# Fitting a small helical binder to RelE

How can one protein surface suit greasy side chains, charged groups and bare backbone all at once? That is the problem posed by this site on the addiction module toxin RelE from Candidatus Kaiserbacteria. An alanine-rich helix studded with charges lies beside a loop that offers an aspartate, a leucine and exposed peptide groups.

The target sequence: MEHKRFRIRFLEPAEKYLKSLSNAEQARVDADTNAMRNGDDSLVNTKRLKGPIHELIVGNHRITYFTLDTTIYFVRSFRKKSAKTPRNEIEYAEQVYKTLRQ

The starting binder, 85 residues long: PSEELTEMFWEKFKKDHPEFLAGLSPEEKEALREYGGENYRKFLERKEFLIRRGVSPEEAENYINEKIEVVAKRFLAKWRAEQAQ

Co-folded model of the target and the binder:
Amino acid sequence: MEHKRFRIRFLEPAEKYLKSLSNAEQARVDADTNAMRNGDDSLVNTKRLKGPIHELIVGNHRITYFTLDTTIYFVRSFRKKSAKTPRNEIEYAEQVYKTLRQ
Amino acid sequence: PSEELTEMFWEKFKKDHPEFLAGLSPEEKEALREYGGENYRKFLERKEFLIRRGVSPEEAENYINEKIEVVAKRFLAKWRAEQAQ
């Protein structure tokens, strides 16, 4: 079965957050994003937040993202504090999406 | 999937996720066992990837257990929706 391929981009806020994580946590994120690059989400835990904005769920970490054309942009990351994603994280990702879409 | 992989998946699932199983009907258990057998190689390959990256075997196993439960819930939700049609 052929899967659609994507380009992966980590924006600076997400990259900084993820680089601060342990090796085990980074390896888990890498496994998921590599699968997403190959269009195979069978083992990837994601959640749609609002419109084009989604989050990737890895343990206690959340990474907001959206797809534009064939590129997946990971925008910002945060630690889970409640079941509901903070509104400011969604709004931030929406603003980035609007900026890149123009 | 091979019967070996299906049995390996199911024995692991019974050992590691007993409360999850307790909430399932016999039909749901059978569906989950078949689905898990079809996908268990991907879980094993993902575990090997983590170990090659220097993750301890225990941490890699914990990651797999977390993923298996998420995937099982997603599969059963889809399966139940299909049964309701």
């Amino acid at each position: 079965m052929e899967h659609k391929r994507f380009r992966i981009r980590f924006l600076e806020p997400a990259e900084k957050y993820l680089k601060s994580l342990s090796n085990a946590e980074q390896a888990r994120v890498d496994a998921d994003t590599n699968a997403m690059r190959n269009g195979d989400d069978s083992l990837v835990n994601t959640k749609r937040l609002k419109g084009p904005i989604h989050e990737l769920i890895v343990g206690n970490h959340r990474i907001t993202y959206f797809t534009l054309d064939t590129t997946i942009y990971f925008v910002r990351s945060f630690r889970k504090k409640s079941a509901k994603t903070p509104r400011n994280e969604i709004e931030y990702a929406e603003q980035v999406y609007k900026t890149l879409r123009q | 999937p091979s019967e070996e992989l299906t049995e390996m998946f199911w024995e692991k699932f019974k050992k590691d996720h007993p409360e999850f199983l307790a909430g399932l009907s016999p039909e749901e258990k059978e569906a989950l066992r078949e689905y898990g057998g079809e996908n268990y190689r991907k879980f094993l390959e993902r575990k090997e990837f983590l170990i090659r990256r220097g993750v301890s075997p225990e941490e890699a196993e914990n990651y797999i257990n977390e993923k298996i439960e998420v995937v099982a819930k997603r599969f059963l939700a889809k399966w139940r929706a299909e049964q309701a049609q």

The binder meets the site mainly through its third and fourth helices. Each mutant is compared with the baseline, the best design so far, and every mutation is in the binder. All structures and effects on binding described here come from computation, with no experiment behind them.

## The two ends of the site

Can one positive residue stand in for another, as in R74K? The arginine, on helix 4, hydrogen-bonds to the backbone of target S42 and V44. Predicted binding is weaker with lysine, and the baseline stays. K74 keeps only the bond to V44, perhaps because its single amino group spans less backbone than arginine's broad guanidinium.

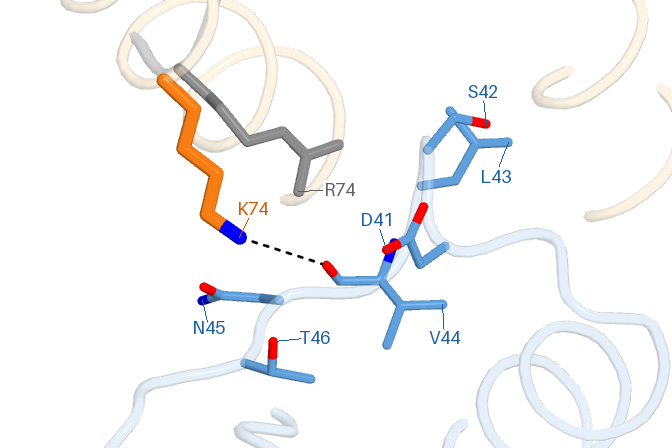
R74K, with the old side chain in gray, the new one in orange and target residues, including S42 and V44, in blue. Only one of the repeated predictions is pictured each time, with dashes for its possible hydrogen bonds; the description keeps to bonds found in a majority of the models.

What happens at the other end with R53Y? This helix 3 arginine forms a salt bridge with target D30, rests against A27 and makes a backbone hydrogen bond with N23. The mutant scores far below the baseline. Its position on the target cannot be modelled with confidence, so any explanation is tentative, but a rigid ring may fit poorly here.

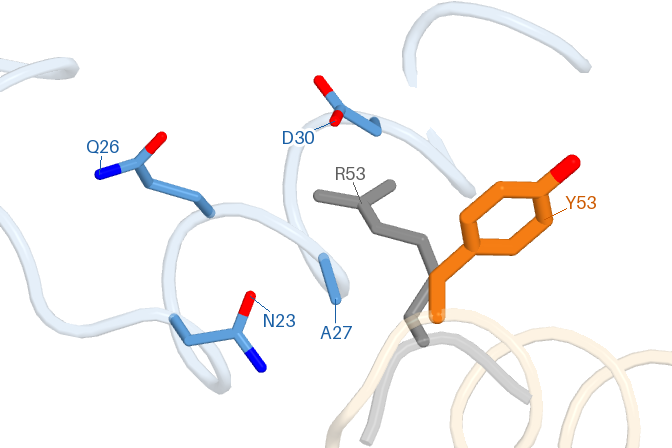
R53Y laid onto the earlier design's pose, near target N23, Q26, A27 and D30.

## Outside the interface and around target D32

Does a residue need to touch the target to matter? F20L changes a helix 2 phenylalanine that makes no consistent contact with it. Predicted binding is much stronger, and this mutant becomes the baseline. Leucine makes no lasting contact either, so the interface offers no explanation. An effect on how the binder's own helices fit together is one possibility.

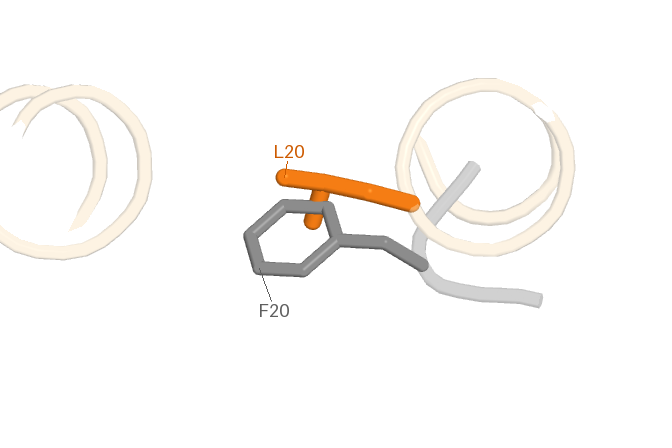
F20L, with no target residue close enough to be drawn.

What do P1M and K67Q do together? The N-terminal proline has no regular partner on the target, while K67, on helix 4, forms a salt bridge with target D32 and a hydrogen bond to the L43 backbone. The double mutant is expected to be a much stronger binder, and both mutations join F20L in the baseline.

M1 remains out of contact, and Q67 only grazes target D32, L43, V44 and N45. Nearby, binder R46 trades its nonpolar contact with target L43 for a backbone hydrogen bond, N39 settles against L43, and K42 leans on target D40. Binder K42 and R53 lose their hydrogen bonds with target S42 and N23. Removing a positive charge beside R46 may ease crowding around D32, though the two mutations cannot be credited separately.

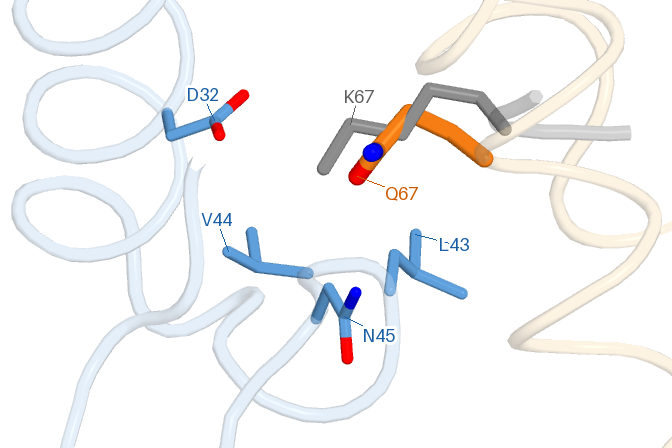
K67Q beside target D32, L43, V44 and N45.

Could a nonpolar side chain do the job at position 46? R46L replaces the helix 3 arginine that pairs with target D32 and bonds to the L43 backbone. The mutant scores far below the baseline. Leucine reaches target A31 but can make neither polar interaction, which probably leaves D32 without a countercharge.

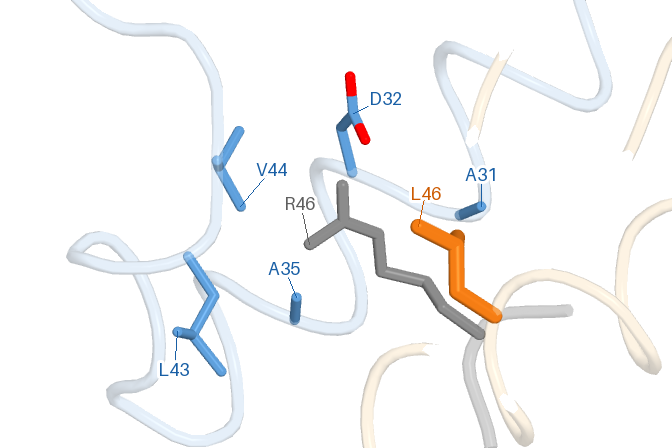
R46L among target A31, D32, A35, L43 and V44.

## The target helix and the surface around L43

Is there room for a hydroxyl, as in F49Y? The phenylalanine, on helix 3, lies against target D30 and A31. Predicted binding is about the same, and the baseline keeps F49. Tyrosine touches the same residues, suggesting that the ring does the work and the hydroxyl adds little.

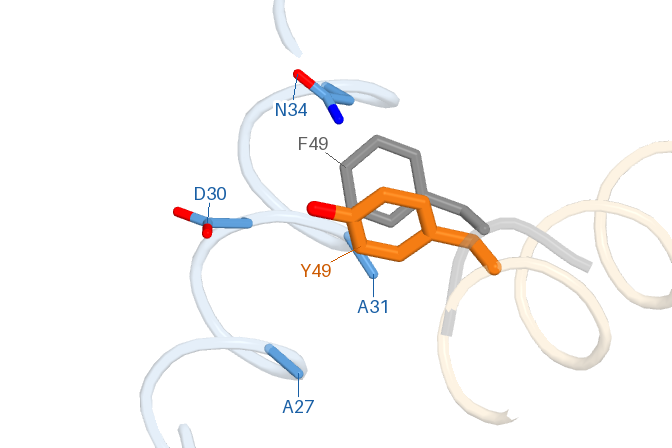
F49Y near target A27, D30, A31 and N34.

How does helix 4 take the new charges of Y63D and V71K? Y63 lies against target R28 and D32 and hydrogen-bonds to D32, while V71 touches target L43. This mutant is expected to be a much weaker binder. D63 forms a salt bridge with R28, and K71 contacts target S42 and L43 and bonds to the V44 backbone. However, the tyrosine's contacts with D32 are gone, as is binder R46's bond to the L43 backbone. Losing the ring or placing a charge against leucine could each be responsible.

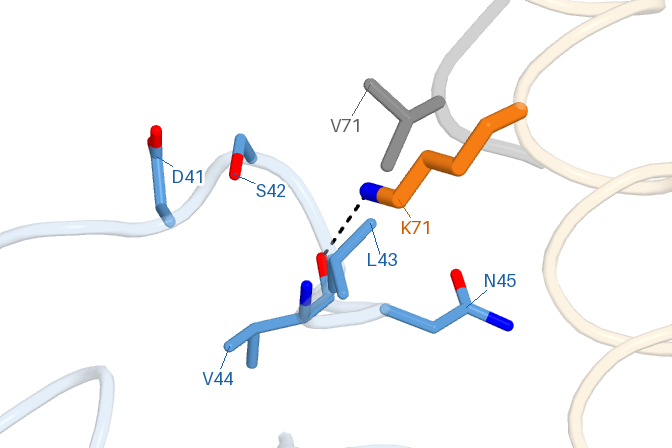
V71K beside target S42, L43, V44 and N45.

How does a smaller, more polar residue fare in F43T? The binder's phenylalanine, on helix 3, presses against target L43. Predicted binding is much weaker. Threonine scarcely reaches the leucine, and binder L50 and Y63 lose nonpolar contact with target A31 and D32, respectively. The large ring probably shields L43 from water and helps seat its neighbors.

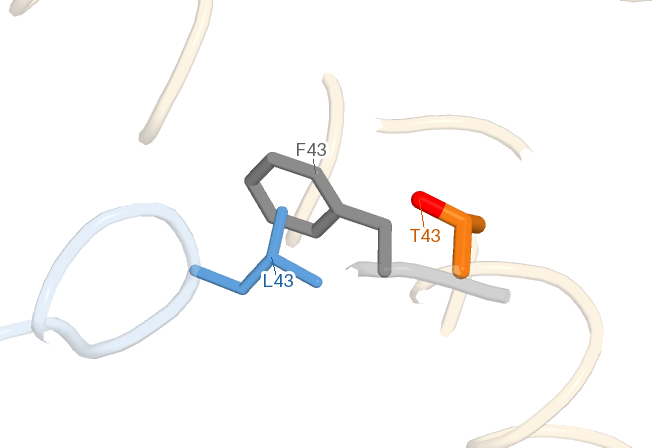
F43T facing target L43.

Would a ring suit the adjacent position, as in K42Y? The lysine forms a salt bridge with target D40 and lies along both D40 and L43. The mutant scores far below the baseline. Tyrosine retains contact with L43 but loses D40. A flexible chain with a positive tip seems better matched to this pairing of a leucine and an acid.

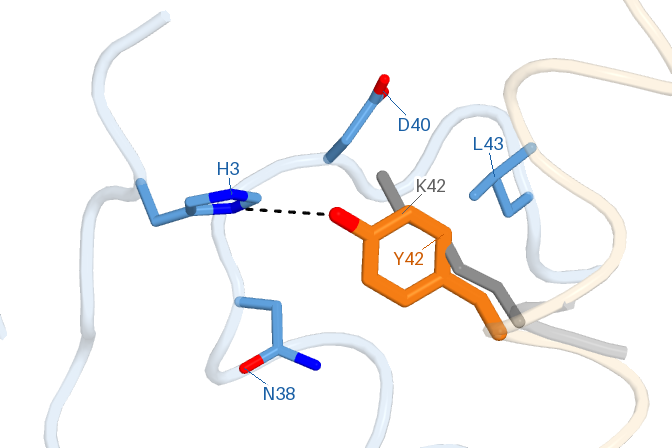
K42Y near target H3, N38, D40 and L43.

## The target loop and the acids beside it

What follows from combining F43Q and R74S? Binder F43 covers target L43, and R74 in this baseline bonds to the backbone of target S42, V44 and T46. Predicted binding is much weaker. Glutamine makes only glancing contact with L43, and serine has no persistent partner. Both losses are plausible causes, and their shares cannot be separated.

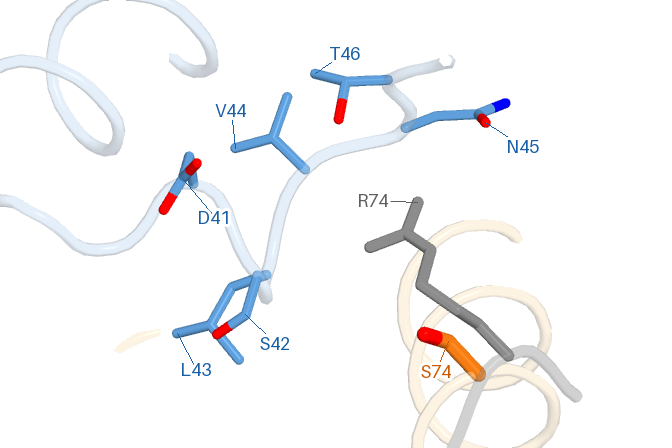
R74S near the target stretch from D41 to T46.

What does a positive charge do at position 67 now, with Q67R? The glutamine only skims target D32, L43, V44 and N45. The mutant scores below the baseline. Arginine does form a salt bridge with D32, but binder R46 already serves that acid. A second cation may cost more in repulsion and lost hydration than it returns, which would also fit the earlier result with K67Q.

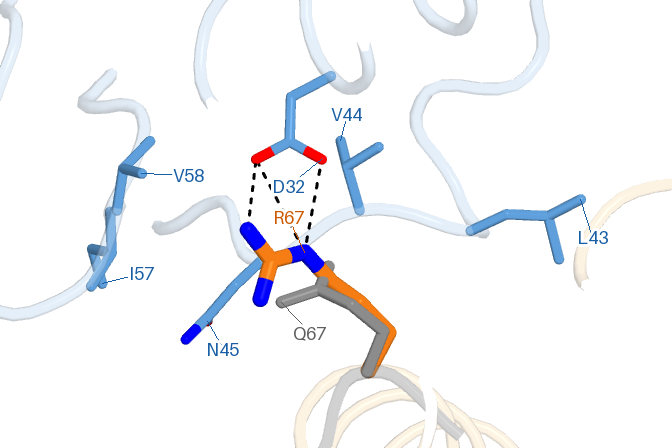
Q67R near target D32, L43, V44 and N45.

How do Y63E and R74K work as a pair? The tyrosine contacts target R28 and hydrogen-bonds to D32, and the arginine holds the backbone of target S42, V44 and T46. The mutant is expected to be a much weaker binder. E63 and binder E66 both form salt bridges with R28, but position 63 loses D32, and K74 bonds only to T46. As with Y63D, an acid may be a poor substitute for the ring, though neither was tried alone.

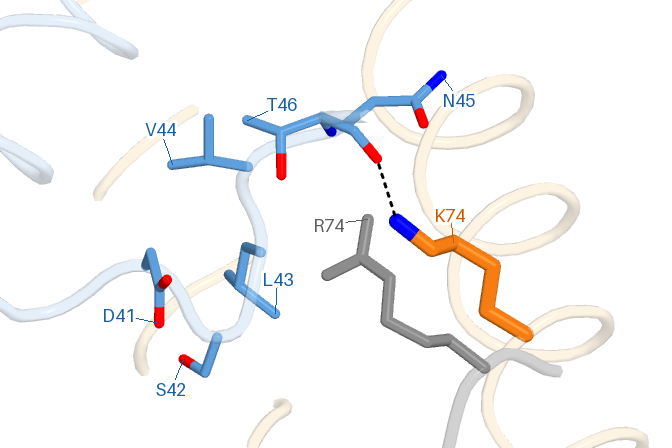
R74K beside target S42, V44 and T46.

What if K42E reverses the charge that pairs with target D40? The lysine also lies along target L43. Predicted binding is weaker, though the drop is smaller than with tyrosine. Glutamate touches target A35 and L43 but leaves D40. Both replacements lose the salt bridge, pointing to the positive charge as useful, although the contacts do not explain why tyrosine fares worse.

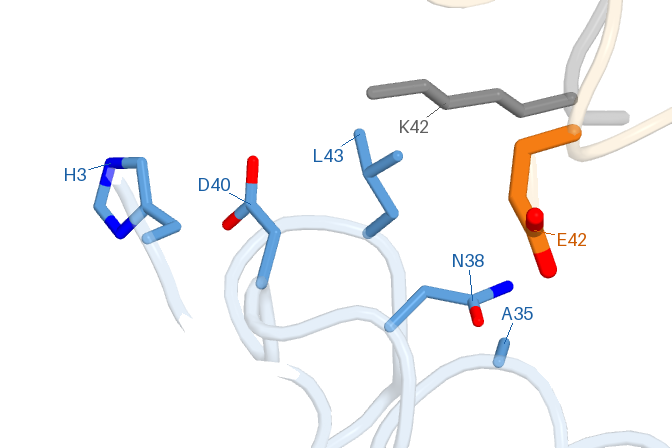
K42E near target H3, A35, D40 and L43.

Does position 67 need to be polar? Q67M replaces the amide that brushes target D32 and the L43 to N45 stretch. The mutant scores level with the baseline, which keeps Q67. Methionine rests against target N45, while binder R74 gains a bond to the D41 backbone and L50 loses target A31. Being uncharged may matter more here than being polar.

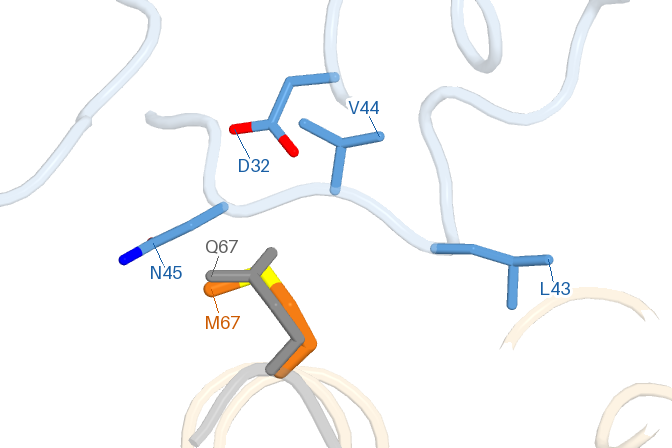
Q67M near target D32, L43, V44 and N45.

## Along the rim and across helix 4

How much does the pairing with target D30 contribute? R53L replaces the arginine that forms this salt bridge and lies against A27. Predicted binding is essentially unchanged, and R53 stays. Leucine keeps only the A27 contact, so the salt bridge appears dispensable. The earlier result with tyrosine therefore more likely reflects shape than lost charge.

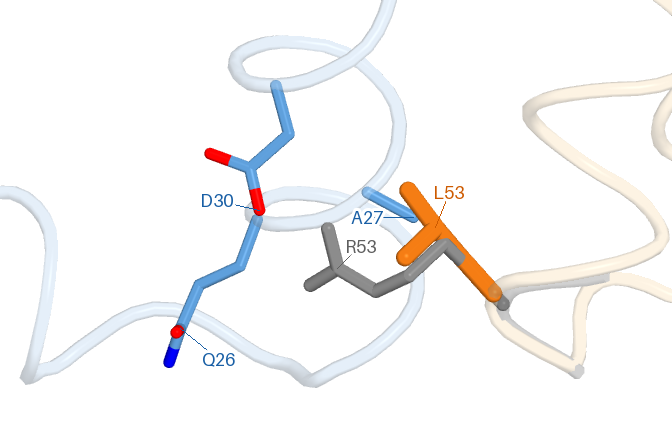
R53L near target Q26, A27 and D30.

What comes of shortening side chains with R46S and V70A? R46 bonds to target D32 and the L43 backbone, and V70, on helix 4, touches target N45. The mutant scores below the baseline. Alanine still reaches N45, but serine engages nothing reliably. Binder Q67 now hydrogen-bonds to D32 and E66 pairs with target R28, which may partly compensate. Given R46L, the missing arginine is the likelier cause, though V70A may contribute.

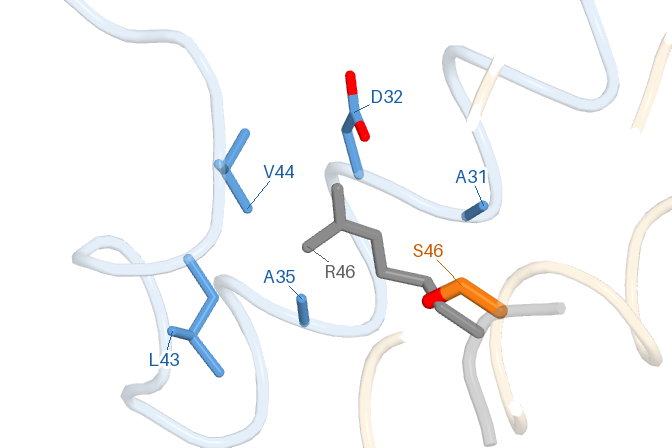
R46S near target A31, D32, A35, L43 and V44.

What about exchanging two valines, through V55D and V70F? V55, in the loop between helices 3 and 4, touches target A24, and V70 meets N45. This mutant is expected to be a much weaker binder. D55 leaves A24 for a salt bridge with target R28, and F70 contacts both V44 and N45. The lost nonpolar contact or the bulk of the ring could outweigh these additions.

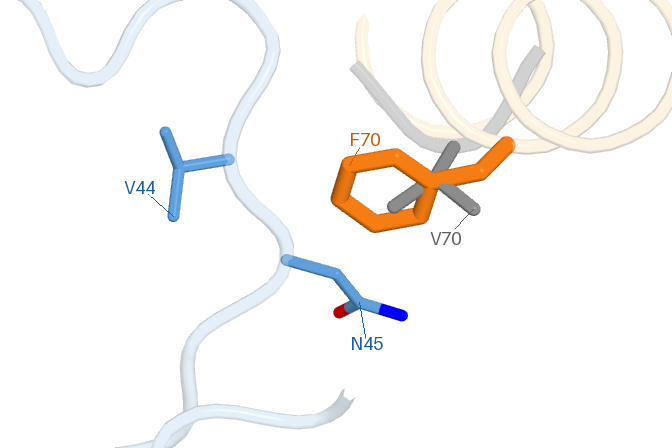
V70F beside target V44 and N45.

How does R74K behave alongside Q67N? Q67 lightly touches target D32, L43, V44 and N45, while R74 bonds to the backbone of target S42, V44 and T46. Predicted binding is about the same, and the baseline stands. Asparagine is as loosely engaged as glutamine, and lysine keeps V44 and T46 but loses S42. Since R74K alone scores below the starting design, its cost seems to depend on its surroundings, or is offset here by Q67N.

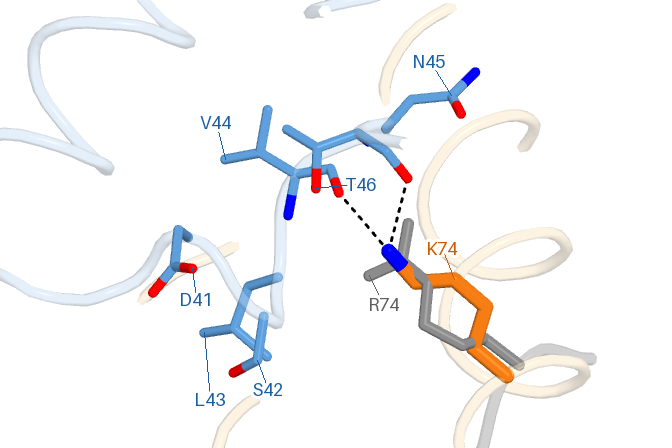
R74K near target S42, L43, V44, N45 and T46.

## What this target wants

The best design carries P1M, F20L and K67Q. It is expected to be a much stronger binder than the start, and its interface is modelled with confidence.

Its sequence: MSEELTEMFWEKFKKDHPELLAGLSPEEKEALREYGGENYRKFLERKEFLIRRGVSPEEAENYINEQIEVVAKRFLAKWRAEQAQ

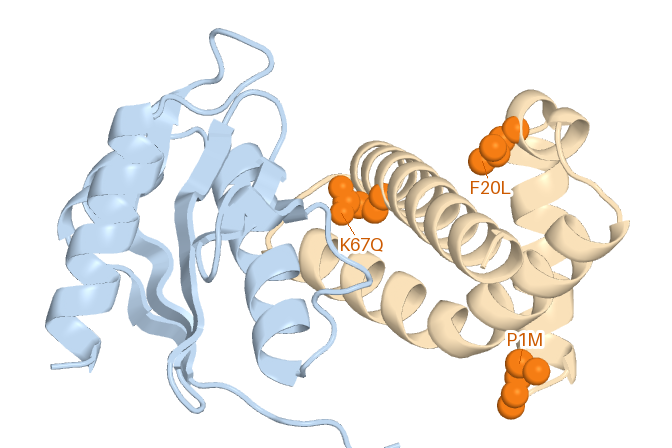
The whole final complex, with the target in pale blue, the binder in pale orange and the side chains that differ from the start as orange spheres.

The predictions favor a large nonpolar side chain at binder position 43 to cover target L43, with N39 and V71 alongside. They favor lysine at 42 for target D40, and arginine at 46 for target D32 and the L43 backbone. Arginine at 74 is the safest partner for the backbone from target S42 to T46, although lysine is tolerated in one combination.

Along the target helix, either phenylalanine or tyrosine suits binder position 49, and either arginine or leucine suits 53. Binder L50 contacts target A27, R28 and A31 but was never varied. Y63 and the valines at 55, 70 and 71 look worth keeping, with the caution that they were changed only in pairs. Position 67 is best left uncharged, and leucine is favored at 20 despite lying outside the interface.

The predictions argue against tyrosine at 42 or 53, a small polar residue at 43, and a second positive charge beside target D32. They also discourage giving up existing contacts to pair an acid with target R28: every mutant that gains such a salt bridge scores below its baseline, though each carries more than one mutation.